# Fitting a minibinder to a lysine-rich site on a phage integrase

A surface lined with lysines poses an awkward chemical problem. Each ends in a positive charge but reaches it through a greasy chain, so a binder can answer with an acid, a hydrophobic group or both. This site, on a phage integrase from Actinobacillus minor, mixes such residues with aromatic rings and an exposed strand.

The target, which may be a single domain of the protein: MKIKNAKPKAKDYSLFDGYNLHLLIKPNNSKLWKFIYQSPETGKRIKLSLGKYPFKTLTEAREEARNYYKLLSDGICPKTHLE

The starting design, a 91-residue minibinder: SNSDLELVVDLFGGYAYIPFEERREAERYARALRAAFPNIPMEIIRRGELFDLYFFFPKGASDDAILDYAERILNVVLRVDREVEAERRLQ

This is the structural model for those sequences.
Amino acid sequence: MKIKNAKPKAKDYSLFDGYNLHLLIKPNNSKLWKFIYQSPETGKRIKLSLGKYPFKTLTEAREEARNYYKLLSDGICPKTHLE
Amino acid sequence: SNSDLELVVDLFGGYAYIPFEERREAERYARALRAAFPNIPMEIIRRGELFDLYFFFPKGASDDAILDYAERILNVVLRVDREVEAERRLQ
């Protein structure tokens, strides 16, 4: 994923990196890591904030996303698990 | 609200999509986007309670070309957002 070349645009957009990991790019050039999934309990779309690029690196964000993805594969809602 | 619409771009997969909560909303945006981009295949694909409007970019398109398409798509989306908001205020 070529994060350094991702320029801000007129609206929010995100770059998908697999394992439900997204890099949200805002018009003000903020770049926020998101883990986005459908709740196994409610069916609703949930967006977890994982931190801000570049303070949270791609490697760190991928590791967190893989951990949450494993919870989902086990039927565990990541948001509920954190609480 | 339509202001929460987010274009998701998969550079590796060569596609993008916008998730909508209602089919008629996805269809409204699709009409404007198909008119603006007649050569980009688009589909509305149901995903649980969501309706994703997909855009399939030419095979082999560079990352820069895909991101340029994304920018142009977002400009059309912004125009439709303004039209929807204006209609709401008249009701």

Every structure and binding outcome here comes from computation, and nothing has been measured.

At the outset, the binder's first strand pairs with the target's backbone at S14 and F16, while its second helix lies against the target loop carrying K9 and K11. Each round mutates the parent sequence, meaning the best design so far, and is compared with it. Mutations always refer to the binder.

## 1. R47→Q

Problem: Is predicted binding to the target preserved, improved, or reduced following R47→Q?

Solution: Improved, and the mutation is carried forward. Binder R47, in the third strand, makes no lasting contact, and the glutamine only grazes target Q38. Nearby, however, binder L50 now packs against target R45. Removing a positive charge may make this basic surface easier to approach.

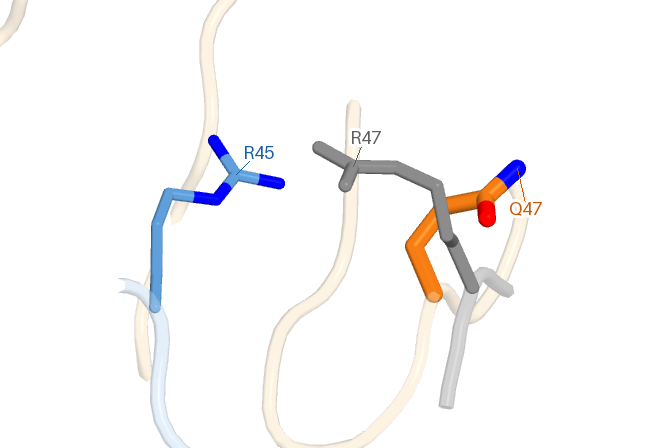
R47→Q near target R45, with the old side chain in gray, the new one in orange and target residues in blue. The close-ups each come from a single predicted structure, whose polar contacts are dashed; the text counts only contacts that most of the models share.

## 2. V8→F

Problem: Can V8→F be regarded as beneficial for engagement of the target?

Solution: Yes, it is predicted to be beneficial, and it joins the parent sequence. In the first strand, valine reaches only target H22, whereas phenylalanine covers target S14, H22 and I36. The broad ring seems to fill space that valine left open. Binder L7 also gains a backbone hydrogen bond to target D12, extending the strand pairing, although binder E6 now sits close to that same acid.

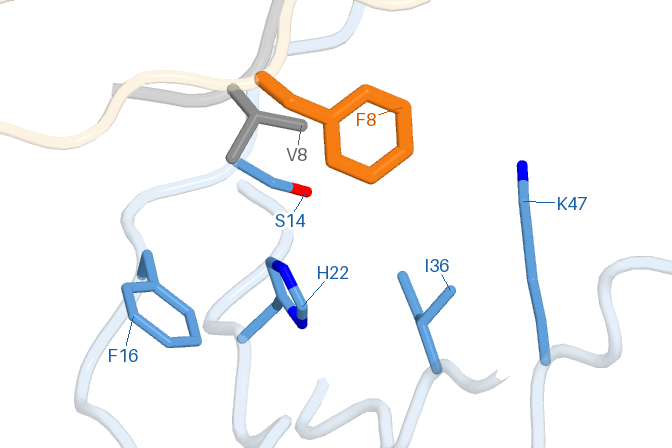
V8→F with target S14, F16, H22, I36 and K47.

## 3. L7→V

Problem: Would ordering L7→V give me a better binder than I have now?

Solution: No, a far worse one by prediction, so the parent sequence stays. Binder L7 pairs through its backbone with target D12 and S14, and with valine no reliable pose emerges. Valine has the same backbone groups and usually suits strands, so the contacts do not explain the loss.

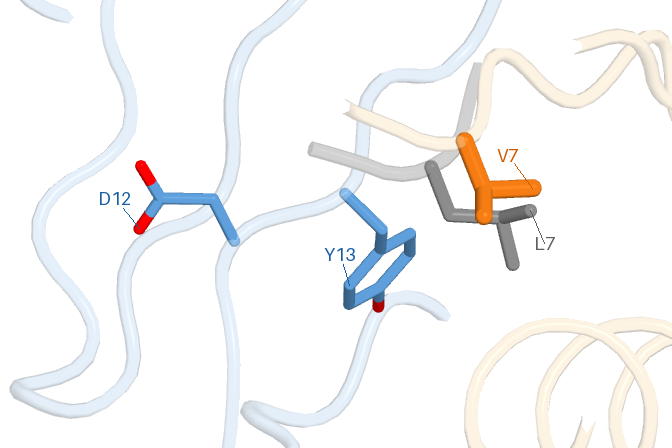
L7→V with target D12 and Y13.

## 4. D10→L

Problem: Would the D10→L variant bind the target more weakly than the parent sequence, or more strongly?

Solution: Much more weakly, the prediction says, and it is dropped. Binder D10, in the first strand, rests against target F16. Leucine might seem a natural partner for that ring, yet the variant has no dependable pose. The aspartate's charge or polarity may matter in a way its packing does not reveal.

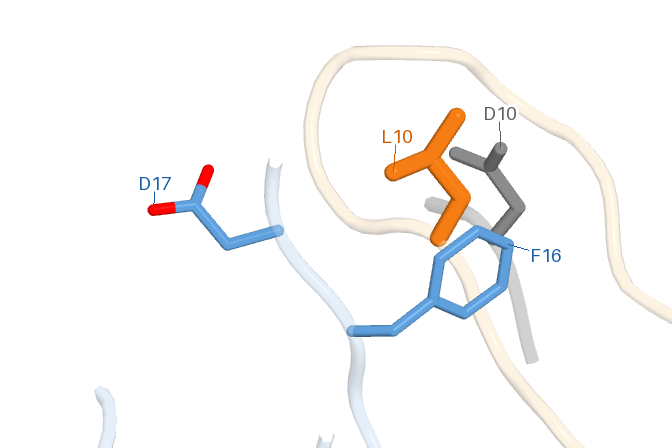
D10→L with target F16 and D17.

## 5. D10→N/V77→I

Problem: Would D10→N/V77→I likely compromise the binder's hold on the target?

Solution: Yes, the predicted hold is severely compromised, and neither mutation is kept. The binder shifts position. N10 lies against target D17 instead of F16, and I77, in the second helix, loses valine's contact with target K11. Binder E6 also leaves target D12 and Y13. Either mutation could be responsible, though the result fits a preference for aspartate at position 10.

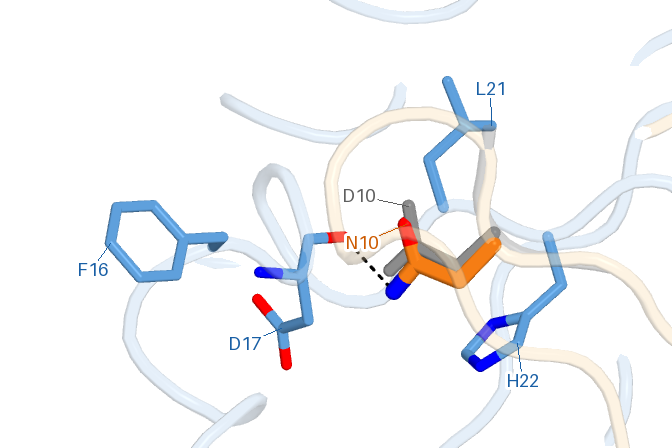
D10→N with target F16, D17, L21 and H22, the old binder overlaid on the new pose.

## 6. F12→R/E49→D

Problem: If F12→R/E49→D were made, would you call the result a stronger or weaker binder?

Solution: Stronger, as modelled, and both loop mutations enter the parent sequence. Binder position 12 has no steady contact with the target before or after. At position 49, glutamate merely packs against target K44, while the shorter aspartate forms a salt bridge with it. That charge pair is a plausible source of the gain, but the mutations arrive together and neither can claim the credit.

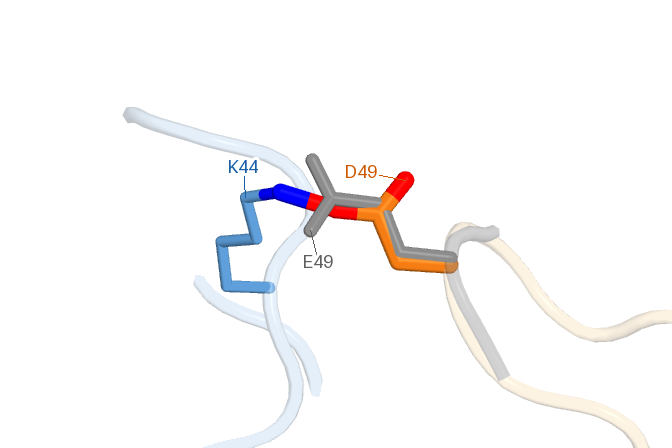
E49→D with target K44.

## 7. L74→F

Problem: Is predicted binding preserved, improved, or reduced following L74→F?

Solution: Sharply reduced, so leucine stays. From the second helix, binder L74 nestles among target K9, K11 and Y13, where the lysine chains and tyrosine ring offer nonpolar surface. With phenylalanine, the complex has no trustworthy arrangement. The larger, rigid ring probably does not fit this space.

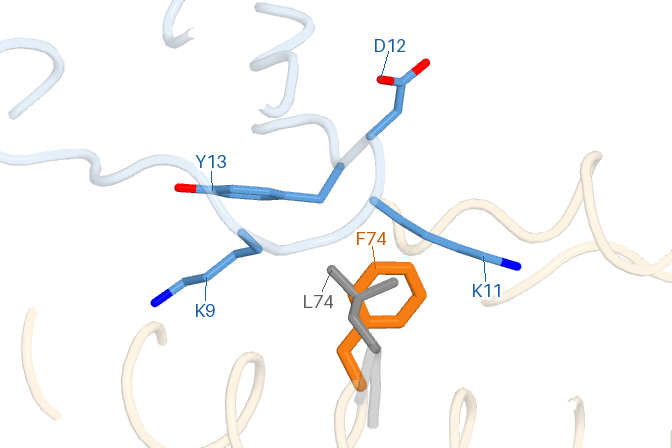
L74→F with target K9, K11, D12 and Y13.

## 8. A70→V/E71→Q

Problem: Can A70→V/E71→Q be regarded as beneficial for engagement of the target?

Solution: No, it is predicted to be detrimental, and the pair is set aside. In the second helix, A70 only brushes target K9, whereas valine packs against target K9 and Y13. Q71 keeps glutamate's contact with that lysine but lacks its charge. Meanwhile, binder E6 loses target Y13 and L24, and binder L7 loses its backbone bond to target D12. Added bulk may displace the strand, or the lost charge may matter; this round cannot separate them.

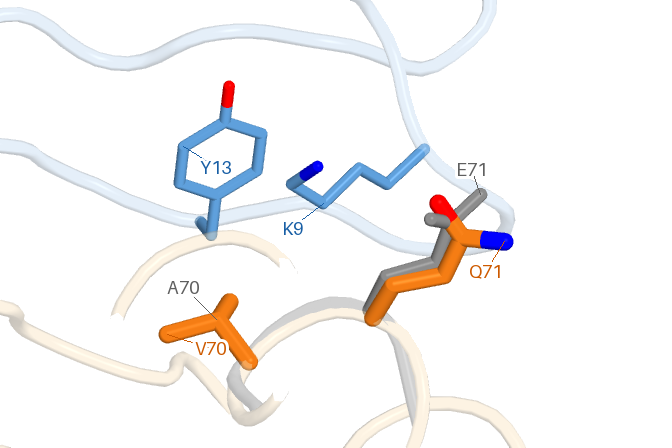
A70→V/E71→Q with target K9 and Y13.

## 9. L74→D

Problem: Would ordering L74→D give me a better binder than I have now?

Solution: No, it is expected to be far worse, and the parent sequence stands. Aspartate forms a salt bridge with target K9 and still touches target K11, but gives up leucine's packing on target Y13. Binder E6 slips away from target D12 and L24, and binder L7 loses its bond to target D12. Together with round 7, this suggests that position 74 needs a medium-sized aliphatic side chain, even between lysines.

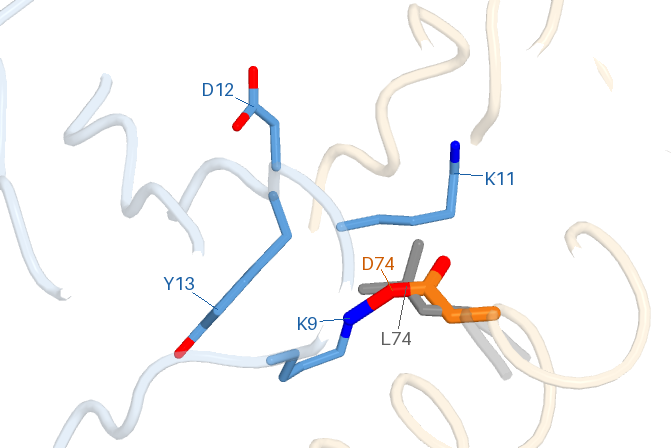
L74→D with target K9, K11, D12 and Y13.

## 10. L50→M

Problem: Would the L50→M variant bind more weakly than the parent sequence, or more strongly?

Solution: Probably neither; the predictions are roughly equal, and leucine is retained. Both side chains pack against target R45 from the binder's fourth strand. The arginine appears content with either hydrophobic neighbor.

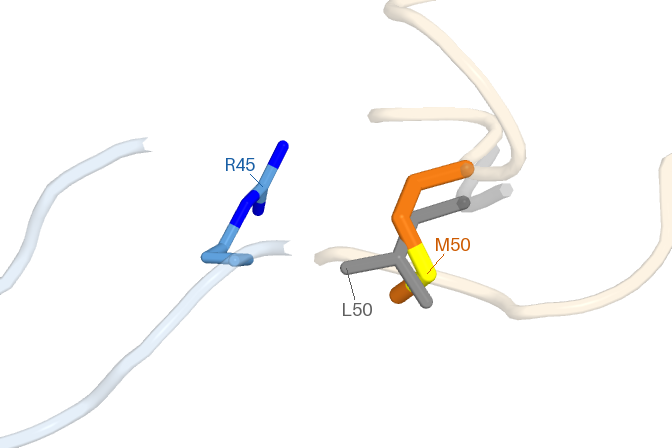
L50→M with target R45.

## 11. L7→M

Problem: Would L7→M likely compromise the binder's hold on the target?

Solution: Yes, the modelled hold weakens, and the mutation is not adopted. Methionine preserves the backbone bonds to target D12 and S14, but neighboring binder E6 loses its packing on target Y13. Since valine also fares badly here, and more so, leucine's particular shape may help position this end of the strand.

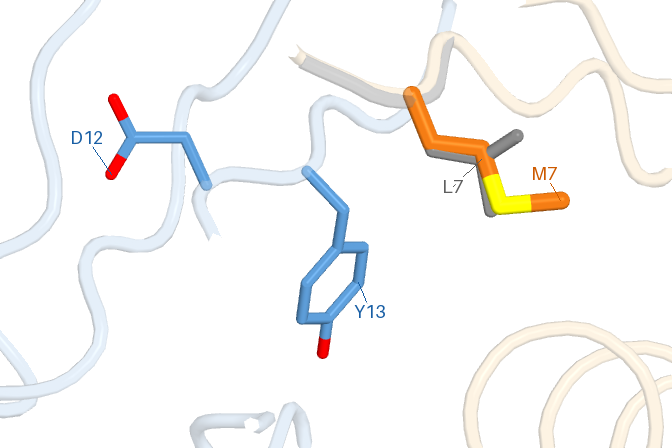
L7→M with target D12 and Y13.

## 12. D63→A

Problem: If D63→A were made, would you call the result a stronger or weaker binder?

Solution: Neither; predicted binding is comparable, and the parent sequence is unchanged. Binder D63, in the second helix, forms a salt bridge with target K2 in the starting design but by now only skims it. Alanine gives up that faint contact, which apparently contributes little.

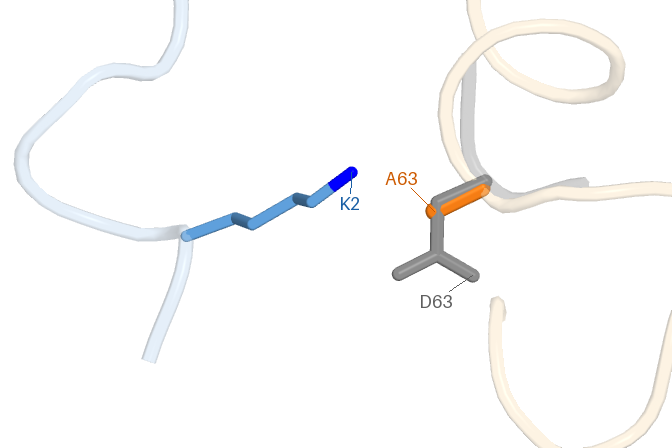
D63→A with target K2.

## 13. L5→I/D49→P

Problem: Is predicted binding preserved, improved, or reduced following L5→I/D49→P?

Solution: Greatly reduced, and both are discarded. In the loop before the first strand, isoleucine grazes target K11 and D12 just as leucine does. Proline at position 49 removes the salt bridge to target K44 and would also constrain the binder's backbone. That is the more visible damage, but a cost from isoleucine cannot be excluded.

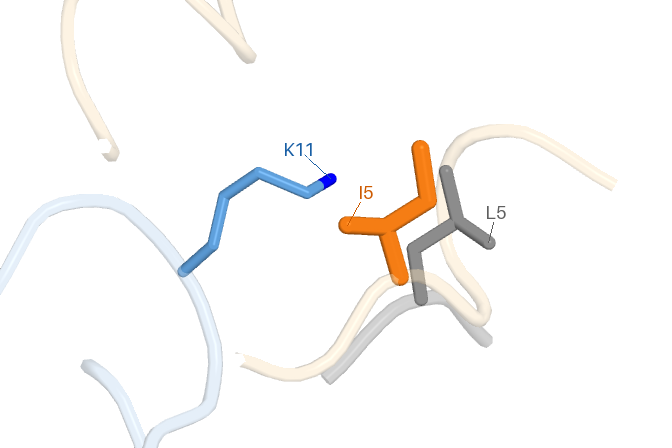
L5→I with target K11.

## 14. F8→Y

Problem: Can F8→Y be regarded as beneficial for engagement of the target?

Solution: No, it is computed to be detrimental, so phenylalanine remains. Tyrosine keeps the packing on target S14, H22 and I36 and adds a hydrogen bond to target K47, so the contacts alone do not explain the decline. Perhaps the hydroxyl pays more to shed water than it recovers, or disturbs the salt bridge between that lysine and binder E6.

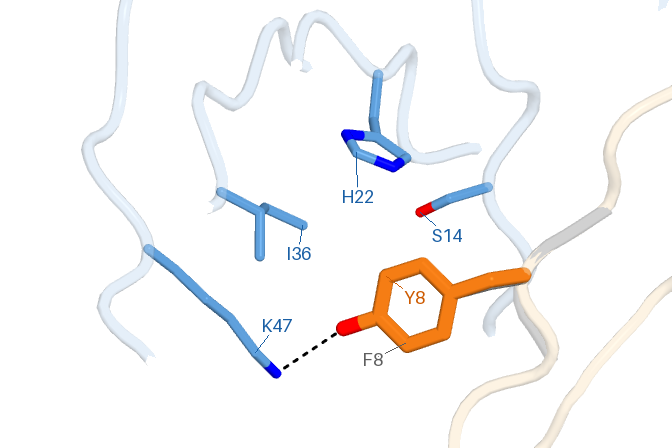
F8→Y with target S14, H22, I36 and K47.

## 15. L5→V/Y17→A

Problem: Would ordering L5→V/Y17→A give me a better binder than I have now?

Solution: No, the prediction is for a much worse binder, and neither mutation survives. Valine keeps leucine's glancing contact with target K11 and D12, while alanine in the second strand loses tyrosine's light touch on target R45. Larger changes appear elsewhere: binder E6 loses target Y13 and its hydrogen bond to target S14, and binder F8 leaves target H22. One or both original residues may support the first strand indirectly.

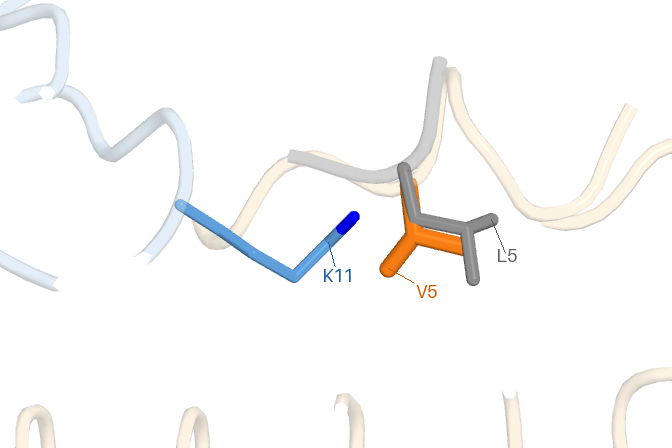
L5→V with target K11.

## 16. V77→T

Problem: Would the V77→T variant bind more weakly than the parent sequence, or more strongly?

Solution: More weakly, according to the prediction, so valine stays. Threonine has a similar shape but swaps a methyl for a hydroxyl, and packing on target K11 fades to a slight touch. Further along the helix, binder L67 loses its backbone hydrogen bond to target K9. As isoleucine also loses the lysine contact in round 5, both size and nonpolar character may count here.

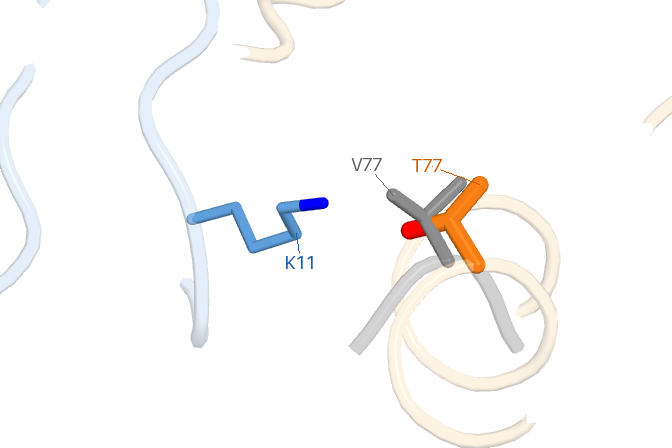
V77→T with target K11.

## What this target wants

The best design is the one from round 6, carrying V8→F/F12→R/R47→Q/E49→D. It is predicted to bind far better than the start, with a confidently modelled interface.

Its sequence: SNSDLELFVDLRGGYAYIPFEERREAERYARALRAAFPNIPMEIIRQGDLFDLYFFFPKGASDDAILDYAERILNVVLRVDREVEAERRLQ

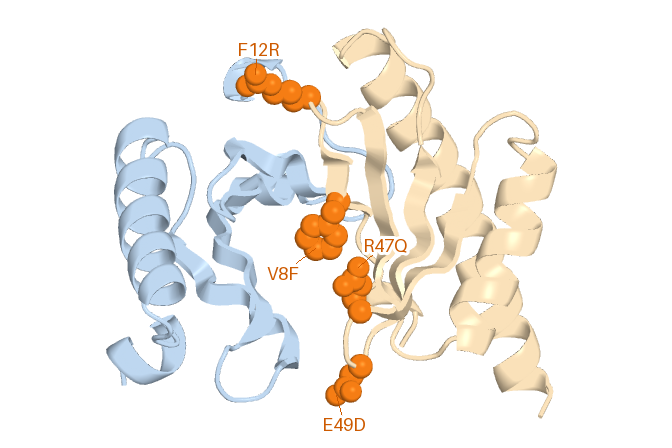
The final complex, with the target in pale blue, the binder in pale orange and side chains that differ from the start as orange spheres.

The predictions favor a first strand that pairs, through binder L7 and V9, with the backbone of target D12, S14 and F16. They prefer leucine at position 7, phenylalanine at 8 to cover target H22 and I36, and aspartate at 10. Binder E6 anchors one end through target S14 and K47, while binder V9 and L11 pack on target L15.

On the second helix, the predictions favor compact aliphatic residues against the target's lysine loop: leucine at 74 and valine at 77. Around these, the final model places binder D81 against target K11, D49 against target K44 and D52 against target R45, all as salt bridges. A neutral glutamine is preferred to arginine at binder position 47, position 50 accepts leucine or methionine, and the acid at 63 appears dispensable.

The predictions argue against a ring or an acid at position 74, a hydroxyl at 8 or 77, and changes that unsettle the strand around binder E6. A new salt bridge or hydrogen bond is not enough by itself: the favored designs add contacts while keeping the strand pairing and nonpolar packing intact.